The target is a Fido domain-containing protein from Streptomyces, or possibly one domain of it. Its binding site spans helices and nearby loops, and mixes hydrophobic side chains with polar and charged ones.

Target sequence: MLRRHNYEETVSRAATFLHTALLLRPFTDYNLVIGWACTSQYMHVSGQPLQAKDDDLYELAQEVRAQEADLRTIAQRLESWRTE

The binder is a 66-residue minibinder that meets this site with two helices.

Starting sequence: MSEEELEAVRERSVERMAEAVRKASGGDEAKVAEHLALIEVMADGFVAMLRQDEAEEEAEEAEENN

The two are predicted to dock like this:
């Protein structure tokens, strides 16, 4: 490797947006959809667009809220949804 | 990315988050308005991350060229 892969830092930051939206619940009812909109936009602008089904997003959200998934797990899940 | 391009991206991110609330609420503009202030705060954080990413990418490109 001639340099660090940039996407690891990108995915980590994207996971932070989603994690914050799901755990801190800054909104009353729309934390997942707002968090996902921001997360997917960030990855898209960074050249690493994501694709996820609604059911997959809900599953991840449940794992995070049950404290079964941490930031690392979220980042790995987002990486698995990368289309490129 | 120029400041004009960053502002356009910021505005797009606000629009996308607001649209997500609009869709989830069934077109309820009161719900969109209720969430807009925090959405704009998240958009500001989004732009700050893009600025940091761009600086890191420039440093990596300089190392590759050396």
């Amino acid at each position: 490797m001639l340099r660090r892969h940039n996407y690891e830092e990108t995915v980590s930051r994207a996971a932070t947006f989603l994690h914050t939206a799901l755990l801190l619940r800054p909104f009353t009812d729309y934390n997942l959809v707002i968090g996902w909109a921001c997360t997917s936009q960030y990855m898209h602008v960074s050249g690493q667009p994501l694709q996820a089904k609604d059911d997959d997003l809900y599953e991840l959200a449940q794992e995070v809220r049950a404290q079964e998934a941490d930031l690392r797990t979220i980042a790995q899940r987002l990486e698995s949804w990368r289309t490129e | 990315m120029s400041e004009e391009e960053l502002e356009a991206v910021r505005e797009r991110s606000v629009e996308r988050m607001a649209e997500a609330v609009r869709k989830a609420s069934g077109g309820d503009e009161a719900k969109v308005a209720e969430h807009l202030a925090l959405i704009e705060v998240m958009a500001d954080g989004f732009v700050a991350m893009l600025r940091q990413d761009e600086a890191e990418e420039e440093a990596e490109e300089a190392e590759e060229n050396n």

All structures and outcomes here are computed, not measured, with effects on binding judged from predicted complexes. Each trial modifies the working design, the best variant up to that point, and is compared with it.

## Trial 1: R16V and E60L

Q: True or false: R16V with E60L would boost the binder's predicted affinity for the target.

A: True, predicted affinity rises sharply, and both replacements enter the working design. In binder helix 1, R16 hydrogen-bonds to target Q41, whereas the compact valine rests against target A37 and Q41. In helix 2, E60L removes a negative charge near target E9, though the leucine finds no lasting partner. A closer fit and less repulsion may both help, but their effects cannot be separated.

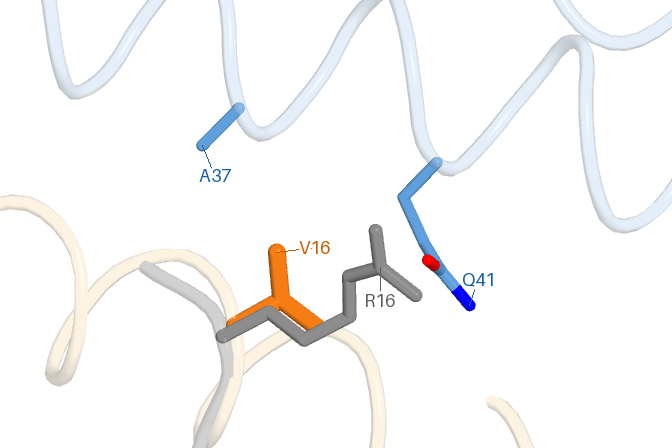
R16V beside target A37 and Q41, with the old side chain gray, the new one orange and target residues blue. These views use one predicted model apiece and draw its polar contacts as dashes; the discussion ignores those that don't recur across predictions.

## Trial 2: L38G

Q: How should the L38G variant rank against the working design in predicted binding?

A: Above it in the prediction, so L38G is kept. The leucine in binder helix 2 lies against target loop residues P26 and F27, while glycine only grazes F27. Reduced contact does not explain the gain, though less bulk may let the helix settle beside the loop.

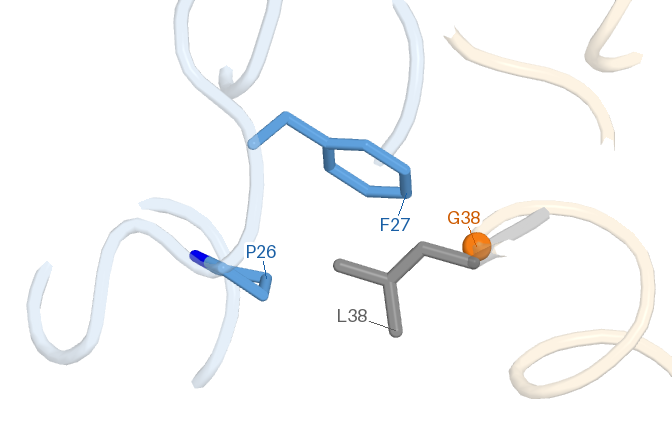
L38G with target P26 and F27.

## Trial 3: M49W and E64Y

Q: How do M49W and E64Y together change predicted affinity?

A: They are expected to lower it, and neither is kept. Binder M49, in helix 2, lies against target R13, F17 and Y42. Tryptophan retains these neighbours and adds target T16, but binder E56 loses its salt bridge to target R13. Binder E64 only brushes target M1, and tyrosine there has no steady partner. The large tryptophan ring may disturb target R13, although this trial does not isolate it.

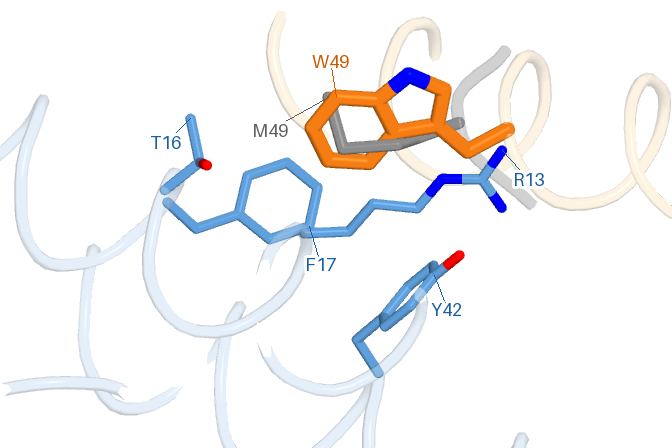
M49W with target R13, T16, F17 and Y42.

## Trial 4: Q52F and L60Y

Q: How would you characterise the impact of Q52F and L60Y on the modelled bound state?

A: Its predicted stability is about the same, so neither is adopted. Both replacements turn glancing contacts from binder helix 2 into fuller ones, F52 with target R13 and Y60 with target H5. The extra aromatic contact brings no evident net benefit.

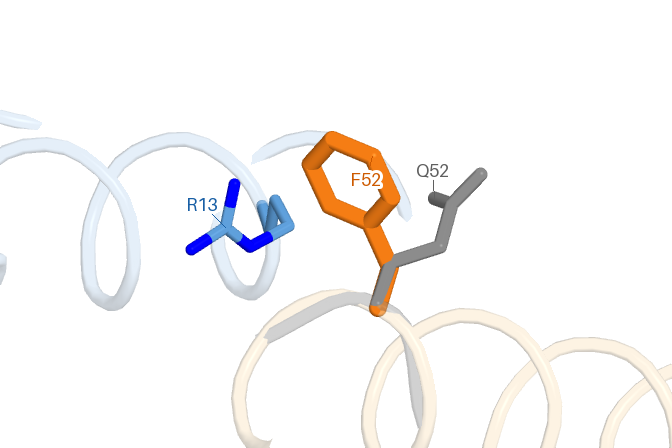
Q52F with target R13.

## Trial 5: V16L

Q: True or false: V16L would raise predicted affinity.

A: False; predicted affinity falls steeply, and valine stays. Leucine in binder helix 1 still meets target Q41 but loses target A37. Hydrogen bonds from binder E34 to target T28, and from the binder M49 backbone to target Y42, also disappear. The longer side chain probably fits this spot less well and shifts the binder.

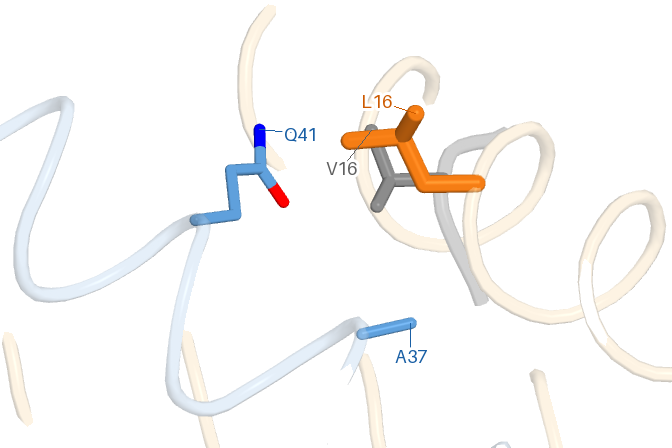
V16L with target A37 and Q41.

## Trial 6: S13L

Q: Where should the S13L variant rank in predicted binding?

A: Far below the working design in the prediction, so serine is retained. Binder S13, in helix 1, scarcely reaches target Q41. Leucine presses against target C38 and Q41, and the binder M49 backbone loses its hydrogen bond to target Y42. The space here may suit only a small residue.

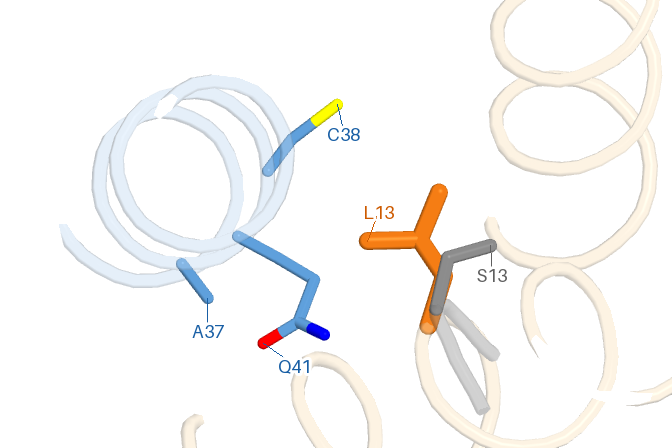
S13L with target A37, C38 and Q41.

## Trial 7: E56Q

Q: How does E56Q change predicted affinity?

A: It is expected to leave it about level, and is not adopted. In binder helix 2, E56 forms a salt bridge with target R13 but sits near negatively charged target E9. Neutral glutamine avoids that repulsion and hydrogen-bonds to the arginine instead, so the gain and loss may cancel.

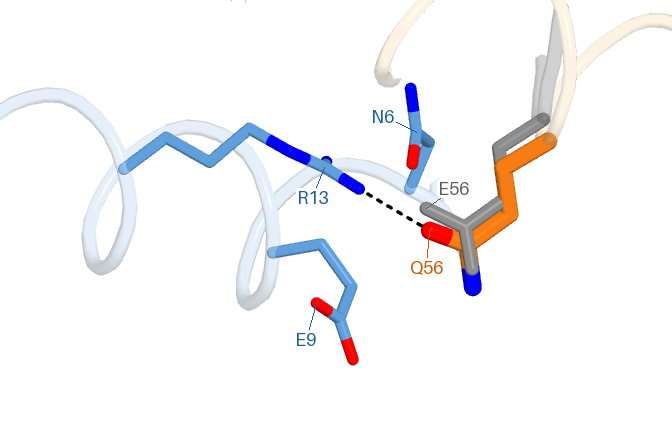
E56Q with target N6, E9 and R13.

## Trial 8: V21Y

Q: What does V21Y do to the modelled bound state?

A: Its computed stability is essentially unaltered, and valine stays. Like valine, tyrosine in binder helix 1 contacts target Y30 and I34, and it adds a hydrogen bond to target D29. However, binder V16, A20 and S25 lose touch with target A37, V33 and Y30, respectively. A better hold on the loop seems to cost packing along the helix.

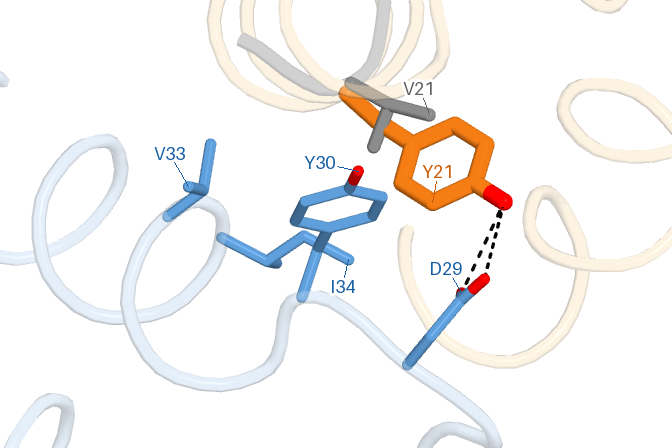
V21Y with target D29, Y30, V33 and I34.

## Trial 9: Q52E

Q: True or false: Q52E would strengthen predicted binding.

A: False; predicted affinity stays level, and glutamine remains. Glutamate turns a faint contact between binder helix 2 and target R13 into a salt bridge. That arginine already pairs with binder D53 and E56, so another acid may have little to add.

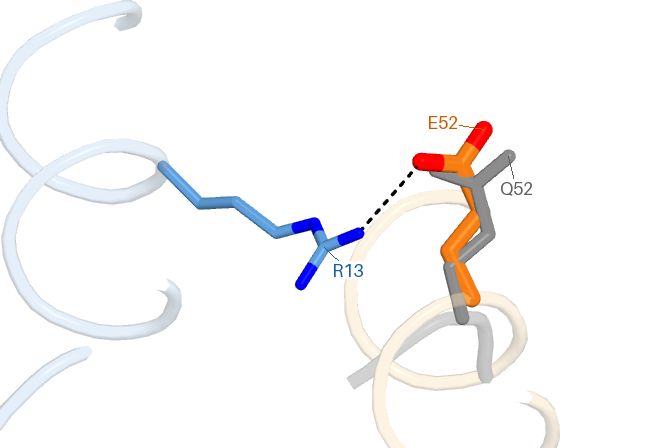
Q52E with target R13.

## Trial 10: E61A

Q: How should the E61A variant rank in predicted binding?

A: It is predicted to be level with the working design, which keeps E61. Alanine removes a salt bridge between the far end of binder helix 2 and target R3, and makes no stable contact itself. Exposed charge pairs often contribute little because water competes for them, which may apply here.

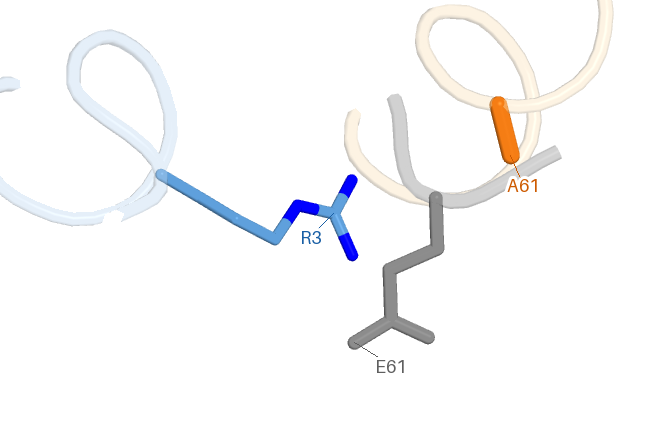
E61A with target R3.

## Trial 11: M49R

Q: How does M49R change predicted affinity?

A: It is expected to lower it, so methionine stays. Arginine in binder helix 2 keeps contact with target F17 but gives up target R13 and Y42. Its positive charge is probably unwelcome beside the target's arginine, where methionine offers a flexible, neutral surface.

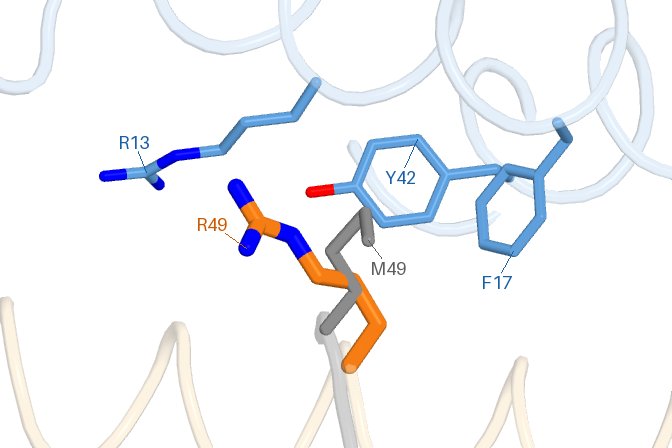
M49R with target R13, F17 and Y42.

## Trial 12: E57D

Q: How would you describe the effect of E57D on the modelled bound state?

A: Its predicted stability hardly moves, and the replacement is dropped. Binder E57, in helix 2, hydrogen-bonds to target N6. The shorter aspartate bonds to that residue's backbone and leans on target H5, apparently an even exchange.

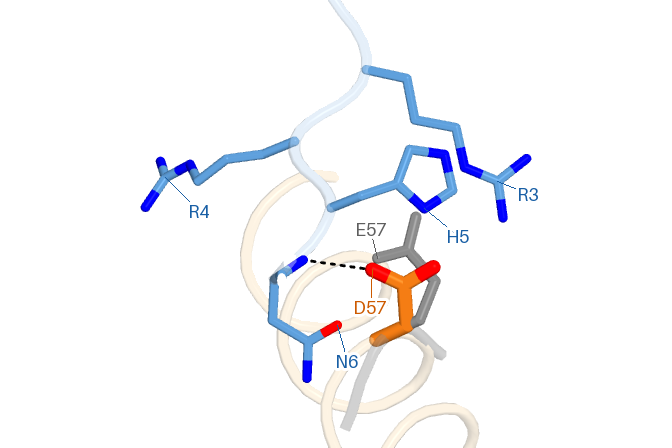
E57D with target R3, R4, H5 and N6.

## Trial 13: H35Q and G45L

Q: True or false: H35Q with G45L would boost predicted affinity.

A: False; predicted affinity is about the same, and neither helix 2 replacement is kept. Glutamine retains the histidine's contacts with target F27 and I34, loses target Y30, and hydrogen-bonds to target T28 in place of D29. Leucine covers target F17, which glycine hardly reaches, while binder I39 parts from target F27. These gains and losses may offset each other.

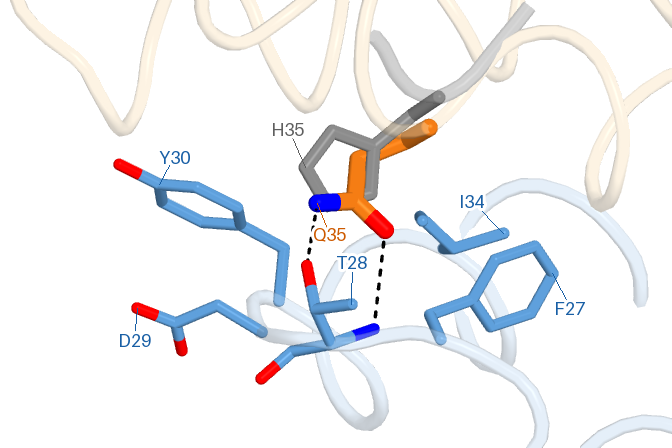
H35Q with target F27, T28, D29, Y30 and I34.

## Trial 14: E57Q

Q: Where does the E57Q variant stand in predicted binding?

A: Level with the working design in the prediction, so it is not adopted. Glutamine preserves the hydrogen bond from binder helix 2 to target N6 and adds some packing there. Together with E57D, this suggests that neither exact length nor charge is critical at binder position 57.

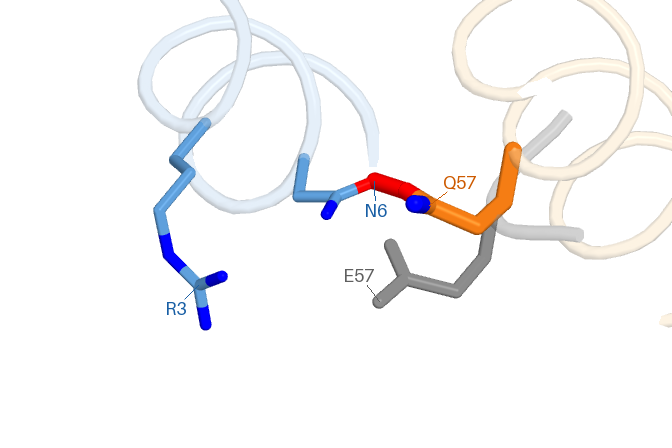
E57Q with target R3 and N6.

## Trial 15: V21M

Q: What does V21M do to predicted affinity?

A: It is expected to reduce it, and valine is retained. Methionine in binder helix 1 still meets target Y30 and I34, but binder V16, A20 and H35 lose target A37, V33 and Y30, respectively. Like tyrosine, it seems to disrupt nearby packing, but it lacks the hydrogen bond to target D29 that may compensate in V21Y.

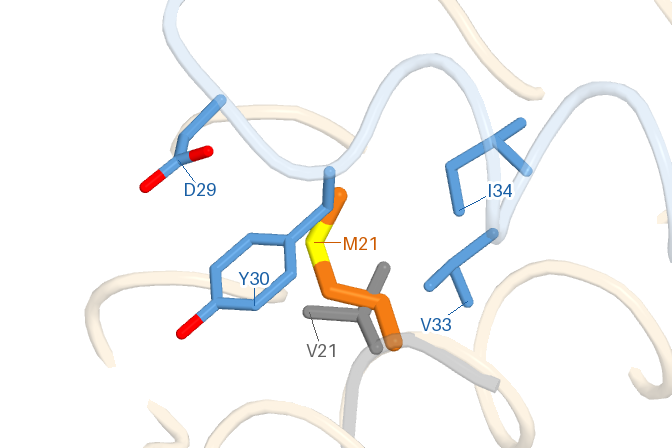
V21M with target D29, Y30, V33 and I34.

## Trial 16: M17E and A24W

Q: How do M17E and A24W together affect the modelled bound state?

A: It is predicted to be strongly destabilised, and both helix 1 replacements are discarded. Glutamate takes methionine's place against target I34 and C38, putting a charge on a nonpolar patch. Tryptophan keeps alanine's contacts with target Y30 and V33 and extends to target D54. Charge burial, added bulk or both could be responsible.

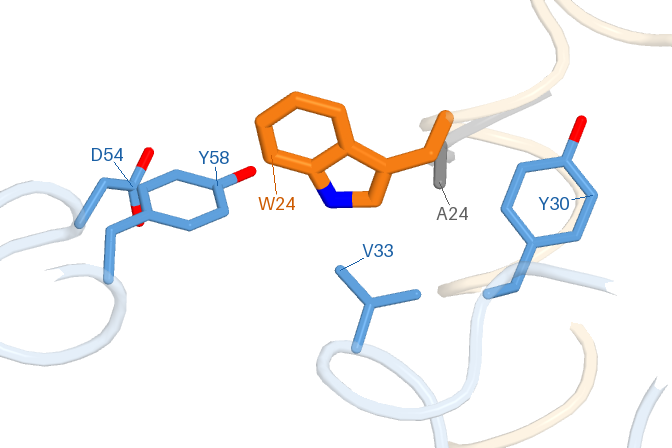
A24W with target Y30, V33, D54 and Y58.

## Trial 17: M17K

Q: True or false: M17K would increase predicted affinity.

A: False; predicted affinity drops sharply, and methionine stays. Lysine in binder helix 1 still touches target I34 and C38, but binder V9, V16 and M42 lose target V45, Q41 and C38, respectively. Stripping water from a charged group is costly, which could explain both this result and the one involving M17E.

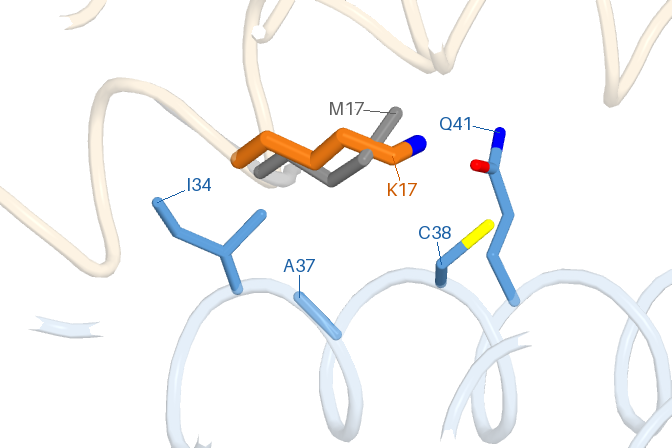
M17K with target I34, A37, C38 and Q41.

## Trial 18: F46L

Q: How should the F46L variant rank against the working design in predicted binding?

A: Above it in the prediction, so F46L is carried forward. In binder helix 2, phenylalanine contacts target C38, Q41, Y42 and V45, and leucine exchanges V45 for target F17. Binder S13 gains a hydrogen bond to target Q41, although binder V16 loses touch with that residue and the binder M49 backbone no longer bonds to target Y42. The smaller hydrophobic side chain may nest better between the target's helices.

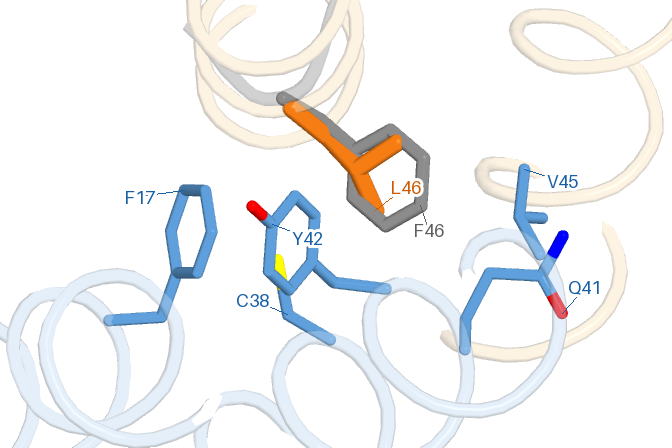
F46L with target F17, C38, Q41, Y42 and V45.

## The best design

The best design of the series carries R16V, L38G, F46L and E60L. Its predicted binding is far better than that of the start, and its interface is modelled with confidence.

Final sequence: MSEEELEAVRERSVEVMAEAVRKASGGDEAKVAEHLAGIEVMADGLVAMLRQDEAEEEALEAEENN

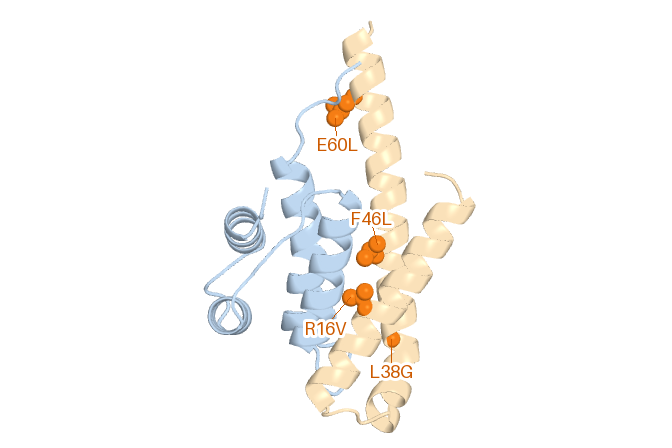
The whole final complex, with the target pale blue, the binder pale orange and side chains that differ from the start as orange spheres.

## What this target wants

The predictions favor a closely fitted hydrophobic face. On binder helix 1, this means a compact valine at 16 against target A37, an uncharged methionine at 17 against target I34 and C38, and valine at 21 against target Y30 and I34. A small serine at binder position 13 suits target Q41.

On binder helix 2, they favor leucine at 46 and methionine at 49 around target F17 and Y42, and glycine over leucine at 38 beside the target loop. Binder H35, I39 and M42 cover target F27, while binder D53 and E56 pair with target R13, though the charge at 56 appears dispensable. The replacements tried at binder positions 52, 57 and 61 make little predicted difference.

The predictions argue against leucine at binder positions 13 and 16, methionine at 21, a charge at 17, and arginine or possibly tryptophan at 49. Added contacts alone are a poor guide, since a larger side chain can gain partners while its neighbours lose theirs.